# Designing an antibody Fv against a diphosphohydrolase domain

The target is a dATP/dGTP diphosphohydrolase N-terminal domain-containing protein from Candidatus Campbellbacteria.

Target sequence: MERYQYARAVEKMMEAIPKEIGERKFHSEKHAYACSAEEKYAHCKYLLNNVLSLFDIGKKEKASRHLAFAQALLWTQSKFSIKELMEANMPDEAEFSEYK

Starting Fv, with heavy (HC) and light (LC) chains each numbered sequentially: VH: QVQLVQSGAEVKKPGASVKVSCKASGYTSTGNAVNWVRQAPGQGLEWMGLIVRDEGEANYAQKLQGRVTMTTDTSTSTAYMELRSLRSDDTAVYYCARSDHLGFFEYWGQGTLVTVSS VL: DIQMTQSPSSLSASVGDRVTITCKASQNINKYLGWYQQKPGKAPKRLIYSANKLQSGVPSRFSGSGSGTEFTLTISNLQPEDFATYYCQQTFSIPYTFGQGTKLEIK

In silico complex, binder last:
Amino acid sequence: MERYQYARAVEKMMEAIPKEIGERKFHSEKHAYACSAEEKYAHCKYLLNNVLSLFDIGKKEKASRHLAFAQALLWTQSKFSIKELMEANMPDEAEFSEYK
Amino acid sequence: QVQLVQSGAEVKKPGASVKVSCKASGYTSTGNAVNWVRQAPGQGLEWMGLIVRDEGEANYAQKLQGRVTMTTDTSTSTAYMELRSLRSDDTAVYYCARSDHLGFFEYWGQGTLVTVSS
Amino acid sequence: DIQMTQSPSSLSASVGDRVTITCKASQNINKYLGWYQQKPGKAPKRLIYSANKLQSGVPSRFSGSGSGTEFTLTISNLQPEDFATYYCQQTFSIPYTFGQGTKLEIK
Repeated sequence: MERYQYARAVEKMMEAIPKEIGERKFHSEKHAYACSAEEKYAHCKYLLNNVLSLFDIGKKEKASRHLAFAQALLWTQSKFSIKELMEANMPDEAEFSEYK
Repeated sequence: QVQLVQSGAEVKKPGASVKVSCKASGYTSTGNAVNWVRQAPGQGLEWMGLIVRDEGEANYAQKLQGRVTMTTDTSTSTAYMELRSLRSDDTAVYYCARSDHLGFFEYWGQGTLVTVSS
Repeated sequence: DIQMTQSPSSLSASVGDRVTITCKASQNINKYLGWYQQKPGKAPKRLIYSANKLQSGVPSRFSGSGSGTEFTLTISNLQPEDFATYYCQQTFSIPYTFGQGTKLEIK
């Protein structure tokens, strides 16, 4: 994925998270069944807040893992279908032309 | 109300080191990168580098590579910038700035004046 | 590295005027351009992000436009508190470079 695809996906995912939710990293030993919806949203914010900075410093694989995990959490919270998540990541020829 | 509070002004001799702190308070969304920016007297703004908090990933401006270290302490919500082998042209106000999820510097610390003189 | 060139480097204007500051990038930075205001002895303050989006709490007399390589900050109906130095900054790739600054002075 190109930088513009990460940026668009991050913007779209952040819009789906309630504004009042603060970011918080999961406790490493908790399983999903022990996490509330609020905790899942908070972790999504943590992950999404790191994506572009990680990309820009050359940590593209880590940026991709952050985005993919946040997208999976939002899918489990019924914020997006798989189709909508795929579309959020897809190239856009018009947007790509402006990038180039 | 997000606030970034930096440590106080410092006077150093050439060859010494300085470590500036940047403590975040009054906010609940804190995963964004901490950037460090300096401004020599009467001059513009110069980006020094960033650290992605809690991930430990840092990147430094090429001209400062080898002289600068950026770290975080997540338990205190504090970022640190250490500049070593100080020279007189390192005299500047040093700012910390938090980027938002799109990379724009949303919050700035008040600045820390570092004076390097013999 | 992406170089950011602001013009003019300084300008004088009167309260009530409309002024325009331009910022040119050495390569395409899409919309990843921010505008910051700095008053003497103070930290910079974000005015505009993503080229044209107004920061919350910033008066609507500030506006930004442009994409790609050429960007403008427009200040309409200048107020006494608007006399400051203005910086553009790209956040497209590291190092996140700033323009040289534009000092806006009262006439």

All structures and binding outcomes here are computed predictions, not measurements.

## Around CDR-H2 and CDR-H1

What does HC Asn59→Tyr do in CDR-H2?

Predicted binding is about the same, so the starting design remains the parent. Asparagine and tyrosine both rest against target Ile57, and the larger ring finds no additional partner.

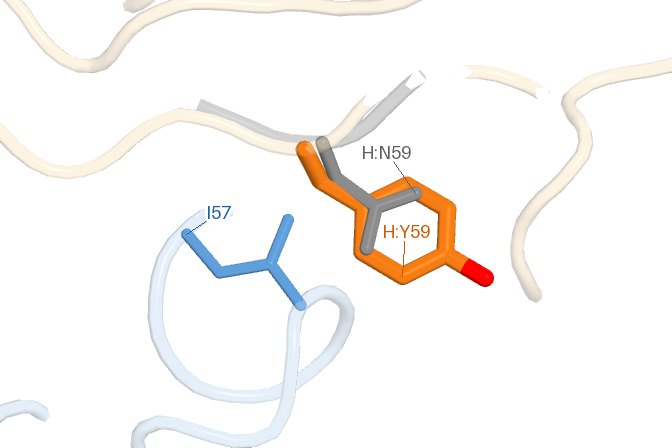
HC Asn59→Tyr beside target Ile57, with the old side chain in gray, the new one in orange and the target in blue. Dashes in these pictures mark polar contacts in a single prediction; the text follows the consensus of the predictions, so the two can differ.

How does the design fare with HC Ser29→Ala in CDR-H1?

It is expected to bind about as well as the parent, which stays. Serine only grazes target Glu23, and alanine has no lasting contact. Elsewhere, HC Glu55 loses its salt bridge to target Lys25 at no evident cost.

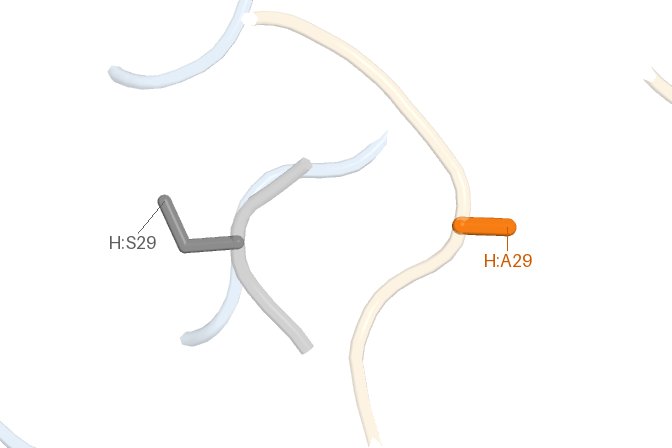
HC Ser29→Ala, with the old binder overlaid on the new pose and no target residue near enough to draw.

What about a positive charge there, HC Ser29→Lys?

Predicted binding is essentially unchanged, and the substitution is not kept. Lysine could in principle pair with target Glu23, but it merely brushes that residue, as serine does.

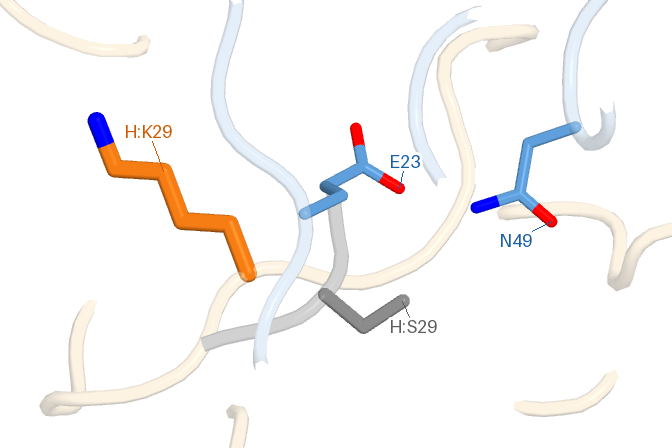
HC Ser29→Lys with target Glu23 and Asn49.

What follows from HC Ser29→His/LC Phe92→Tyr, which also alters CDR-L3?

Predicted binding again stays level, and the parent stands. HC His29 makes no stable target contact. LC Tyr92 leans on target Arg3 where phenylalanine leans on target Tyr99, but both hydrogen-bond to Arg3 through the backbone, so either ring appears acceptable.

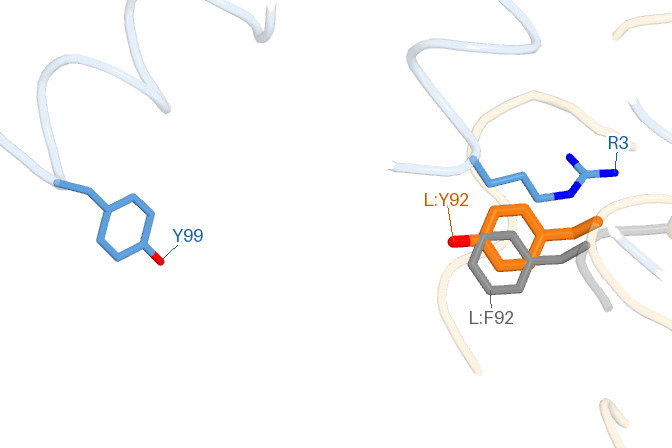
LC Phe92→Tyr with target Arg3 and Tyr99.

## The CDR3 loops

How does HC Leu102→Phe/LC Tyr96→Asn, one substitution in each CDR3, turn out?

This design is expected to be a weaker binder and is dropped. HC Phe102 keeps leucine's contact with target Glu11 and adds Ala7 and Leu52. The shorter LC Asn96, however, gives up tyrosine's hydrogen bond and packing with target Asp56. The pair alone cannot show which substitution is responsible.

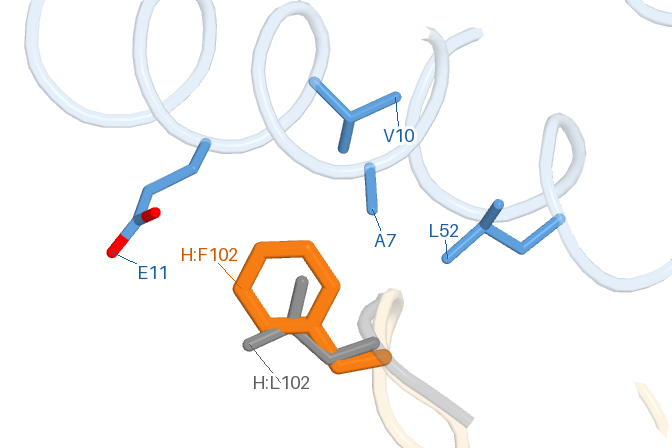
HC Leu102→Phe among target Ala7, Val10, Glu11 and Leu52.

What is the effect of LC Ile94→Ser in CDR-L3?

Predicted binding is stronger, and this design becomes the parent. Isoleucine touches target Asp56 and Ile57, whereas serine touches only Asp56. A small polar group may suit that carboxylate better than a branched hydrocarbon does. Heavy-chain contacts also shift: HC Val52 replaces HC Leu50 against target Ile57, and HC Asp54 gains a hydrogen bond to target Tyr46.

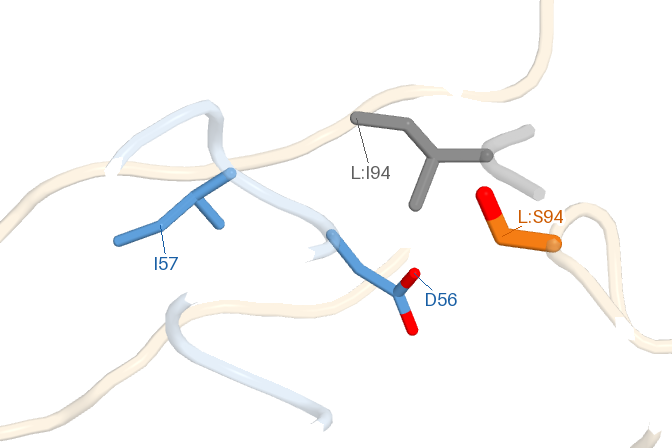
LC Ile94→Ser beside target Asp56 and Ile57.

What happens with HC Gly103→Ser in CDR-H3?

The design is expected to be a stronger binder and becomes the parent, retaining LC Ser94. Glycine has no lasting target contact, while serine hydrogen-bonds to target Arg3. Giving that arginine another polar partner plausibly explains the gain, even though HC Glu57 loses a salt bridge to target Lys59.

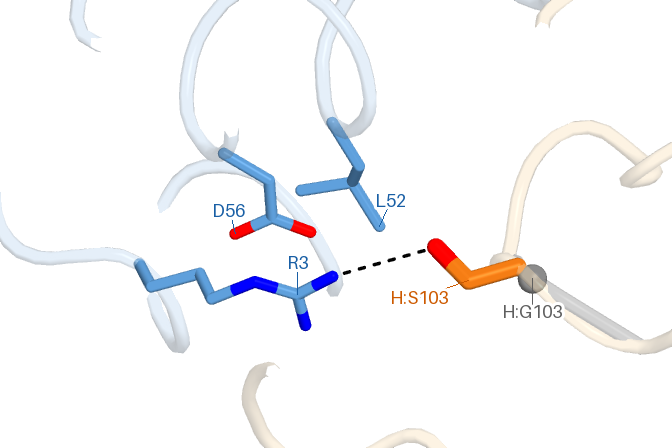
HC Gly103→Ser with target Arg3, Leu52 and Asp56.

## Across the heavy-chain loops

Does HC Gly31→Gln in CDR-H1 change the prediction?

Predicted binding is about the same, so the parent is retained. Glycine skims target Asn50. Glutamine also reaches toward target Glu23 and Asn49, but all three contacts are glancing, and its amide forms no steady hydrogen bond with them.

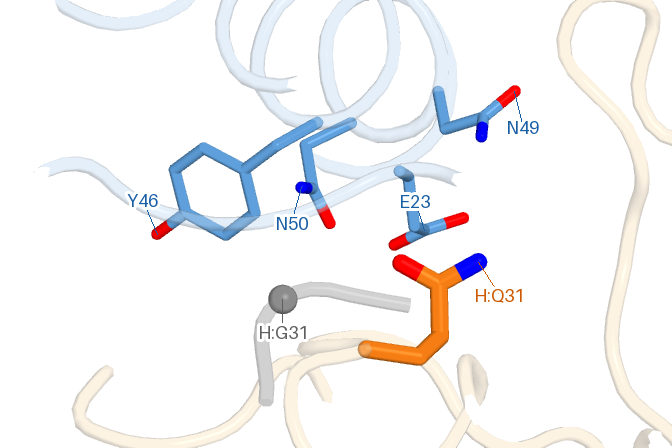
HC Gly31→Gln with target Glu23, Tyr46, Asn49 and Asn50.

What comes of HC Val52→Pro/HC Ser103→Tyr, in CDR-H2 and CDR-H3?

Predicted binding is far weaker, and the pair is discarded. Proline preserves valine's contacts with target Ser53 and Ile57. Tyrosine lies against target Leu52 and Ser53 but forfeits serine's hydrogen bond to Arg3. That loss, the ring's bulk or proline's constraint on the backbone could each contribute.

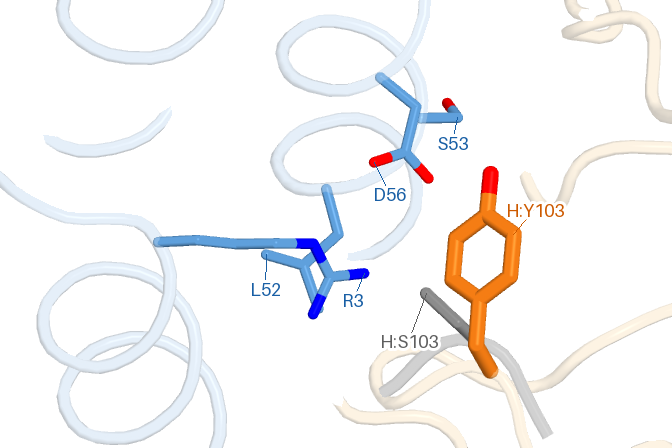
HC Ser103→Tyr with target Arg3, Leu52, Ser53 and Asp56.

What if HC Glu55→Val/HC Asp100→Ala replaces an acid in each of those loops?

The result is expected to be a weaker binder and is not kept. HC Glu55 forms a salt bridge with target Lys62 and lies along Leu54 and Ile57, while valine only touches Lys62. HC position 100 hardly reaches target Asn49 with either residue. The lost glutamate is thus the likelier cause, though it is not changed alone.

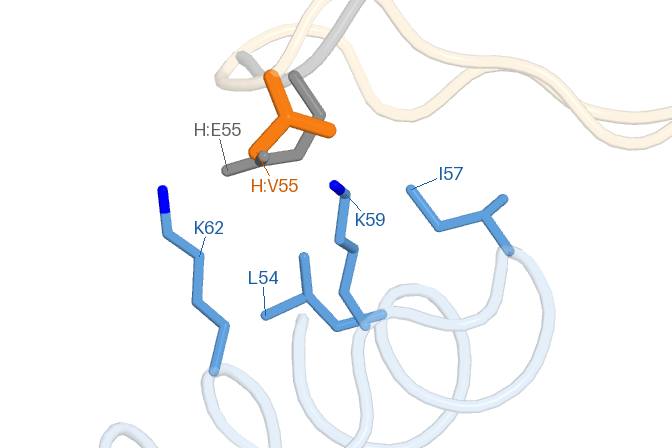
HC Glu55→Val with target Leu54, Ile57, Lys59 and Lys62.

## The light-chain tyrosines

How does LC Tyr32→Glu in CDR-L1 compare with the parent?

Predicted binding is similar, and the parent stays. The ring's packing against target Ala7 is exchanged for a salt bridge with target Arg3. The two may be of comparable value, since a charged group must shed water to pair at an interface.

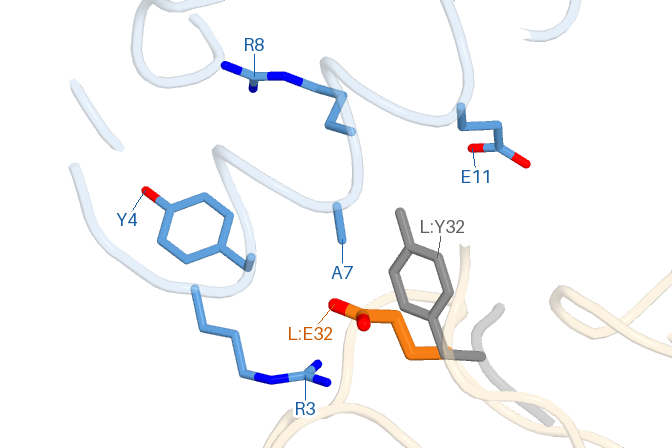
LC Tyr32→Glu with target Arg3, Tyr4, Ala7, Arg8 and Glu11.

What does LC Tyr96→Asn do by itself?

The design is expected to bind about as well as the parent and is not adopted. The hydrogen bond and packing with target Asp56 disappear, leaving a faint contact with Arg3, while HC Glu57 regains its salt bridge to target Lys59. This casts suspicion on HC Leu102→Phe in the earlier pair, but the parent now has two extra serines, so the comparison is inexact.

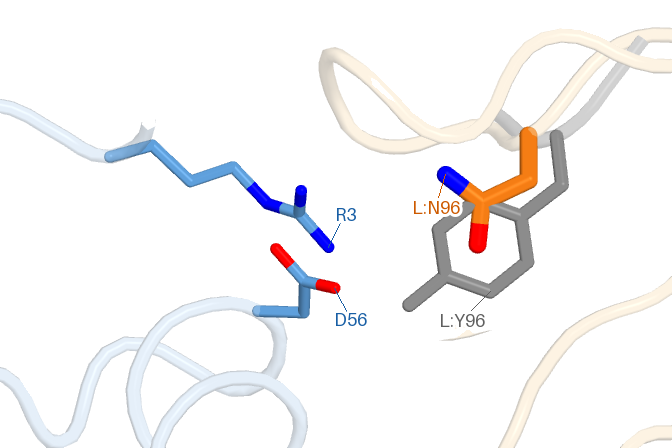
LC Tyr96→Asn with target Arg3 and Asp56.

## Around CDR-H1 and the base of CDR-H3

What results from HC Ser29→Phe/HC Gly31→Gln in CDR-H1?

Predicted binding is stronger, and both substitutions pass into the new parent. HC Gln31 goes well beyond glycine's light touch on target Asn50: it hydrogen-bonds to target Glu23, nestles against Tyr46 and Asn49, and bonds to Asn50 through its backbone. HC Phe29 loses serine's contact with target Glu23, but HC Val2 and Tyr27 now meet that residue, and the HC Thr30 backbone bonds to target Asn50.

Glutamine alone makes no difference to the same parent, so phenylalanine matters despite having no steady target contact. It may reshape the loop and position its neighbors. Whether it would help without glutamine is untested.

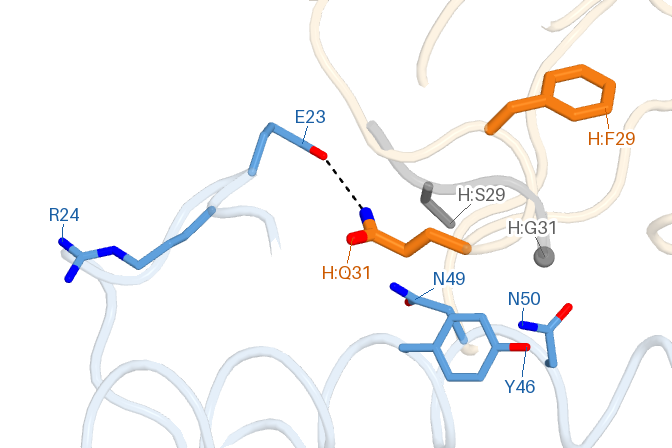
HC Ser29→Phe/HC Gly31→Gln with target Glu23, Arg24, Tyr46, Asn49 and Asn50.

How does the position between them respond to HC Thr30→Lys?

This design is expected to be a weaker binder, so threonine stays. Lysine settles against target Glu23, and the backbone hydrogen bond to target Asn50 is lost. HC Val2 and Tyr27 lose their packing with Glu23, and HC Gln31 its hydrogen bond, suggesting that lysine disrupts several interactions without supplying a salt bridge of its own.

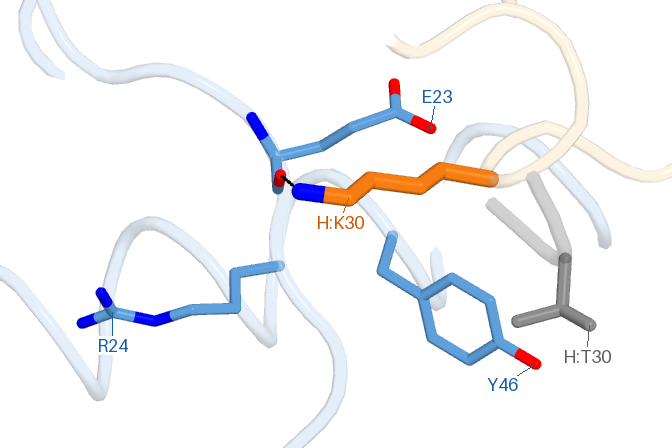
HC Thr30→Lys with target Glu23, Arg24 and Tyr46.

Where does HC Arg98→Leu/LC Ser94→Asn, in the two CDR3 loops, leave the design?

Predicted binding is weaker, and neither substitution is kept. Leucine cannot replace arginine's salt bridge to target Glu23, and the HC Gln31 hydrogen bond to that residue also goes. LC Asn94 touches target Asp56 as serine does. The contacts point toward the missing arginine, although the two effects are not separated.

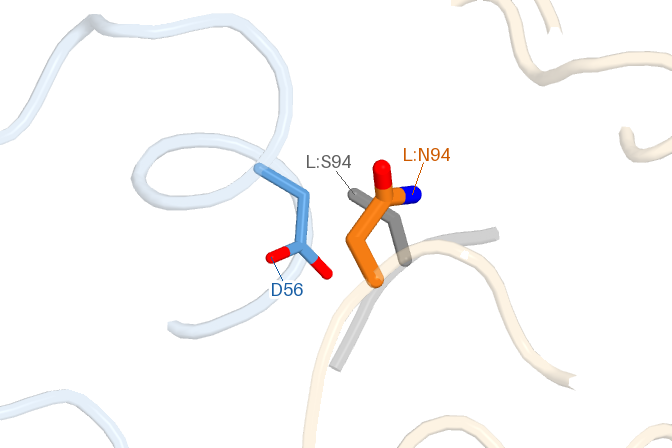
LC Ser94→Asn beside target Asp56.

## Along CDR-L3

What does LC Ser93→His do?

Predicted binding is effectively unchanged, and the parent remains. Both residues only skim target Arg3, so the imidazole ring adds size without a new interaction.

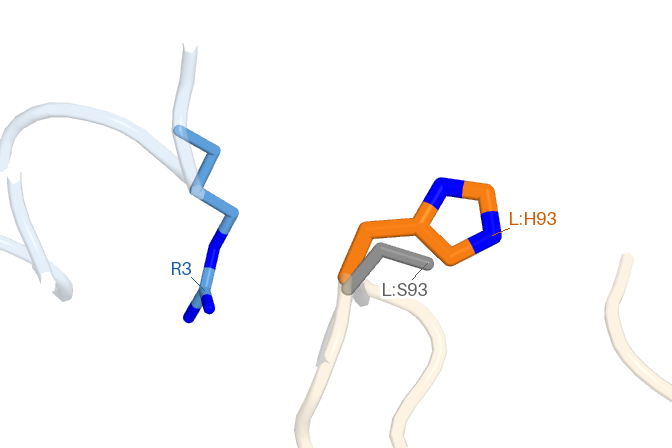
LC Ser93→His near target Arg3.

And LC Ser93→Thr?

It is expected to be a comparable binder and is not carried forward. Threonine has the same marginal contact with target Arg3. A salt bridge between LC Lys53 and target Glu15 is lost with no apparent penalty.

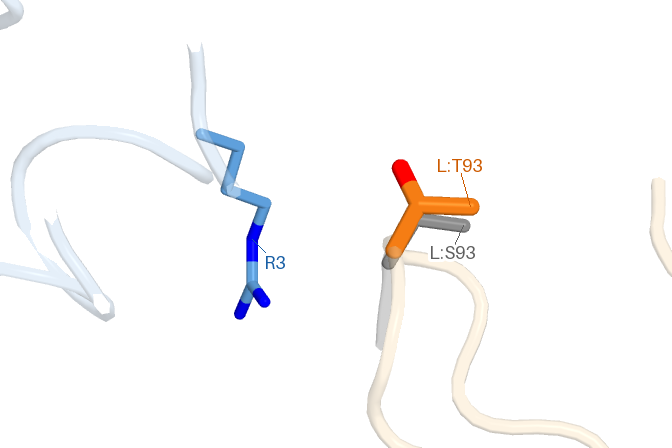
LC Ser93→Thr near target Arg3.

What is the outcome of HC Ala58→Leu/LC Thr91→Asp, in CDR-H2 and CDR-L3?

The design is expected to be a much weaker binder and is rejected. The direct contacts do not explain this: HC position 58 still grazes target Ile57, and LC position 91 keeps its backbone hydrogen bond to target Arg3. Elsewhere, HC Val52 and Glu55 come away from target Ile57. A disturbed CDR-H2 or a poorly solvated aspartate is possible, but neither substitution is tested alone.

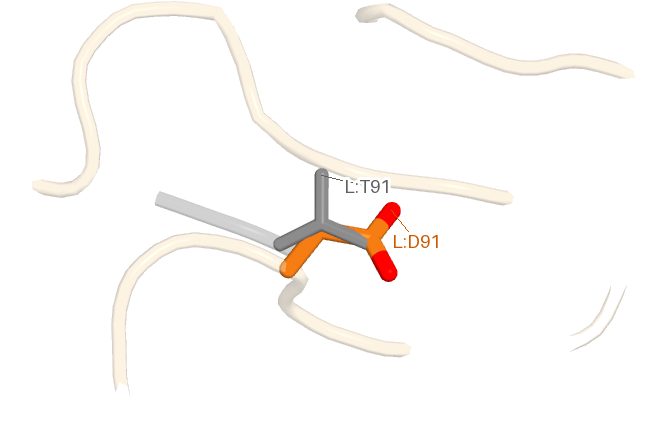
LC Thr91→Asp, with no target residue near enough to draw.

## The whole interface

The best design combines HC Ser29→Phe/HC Gly31→Gln/HC Gly103→Ser/LC Ile94→Ser. Its predicted binding is far stronger than the starting design's, and its interface is modelled with confidence.

Final sequence: VH: QVQLVQSGAEVKKPGASVKVSCKASGYTFTQNAVNWVRQAPGQGLEWMGLIVRDEGEANYAQKLQGRVTMTTDTSTSTAYMELRSLRSDDTAVYYCARSDHLSFFEYWGQGTLVTVSS VL: DIQMTQSPSSLSASVGDRVTITCKASQNINKYLGWYQQKPGKAPKRLIYSANKLQSGVPSRFSGSGSGTEFTLTISNLQPEDFATYYCQQTFSSPYTFGQGTKLEIK

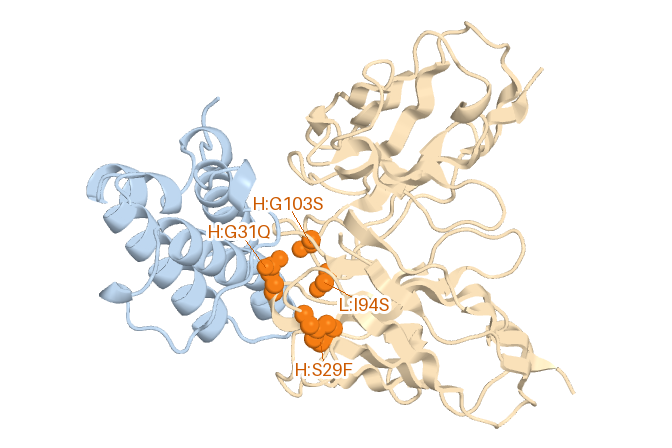
The final complex, with the target in pale blue, the binder in pale orange and side chains that differ from the start as orange spheres.

The predictions favor small polar side chains near target Arg3 and Asp56, namely serine at HC 103 and LC 94. In CDR-H1 they favor HC Phe29 together with Gln31, whose partners are target Glu23, Tyr46, Asn49 and Asn50, with HC Thr30 left in place.

They also appear to favor complementary charges, with HC Arg98 facing target Glu23 and HC Glu55 facing target Lys59 and Lys62, though that evidence comes from paired substitutions. Nonpolar HC Leu50 and Val52 cover target Ile57, while HC His101 and Leu102 lie along the target helix from Ala7 to Met14.

The changes tried at HC 59 and LC 32, 92 and 93 make little predicted difference, as does LC Tyr96→Asn alone. The predictions argue against lysine at HC 30, against HC Phe102 with LC Asn96, and most strongly against HC Pro52 with HC Tyr103 and HC Leu58 with LC Asp91.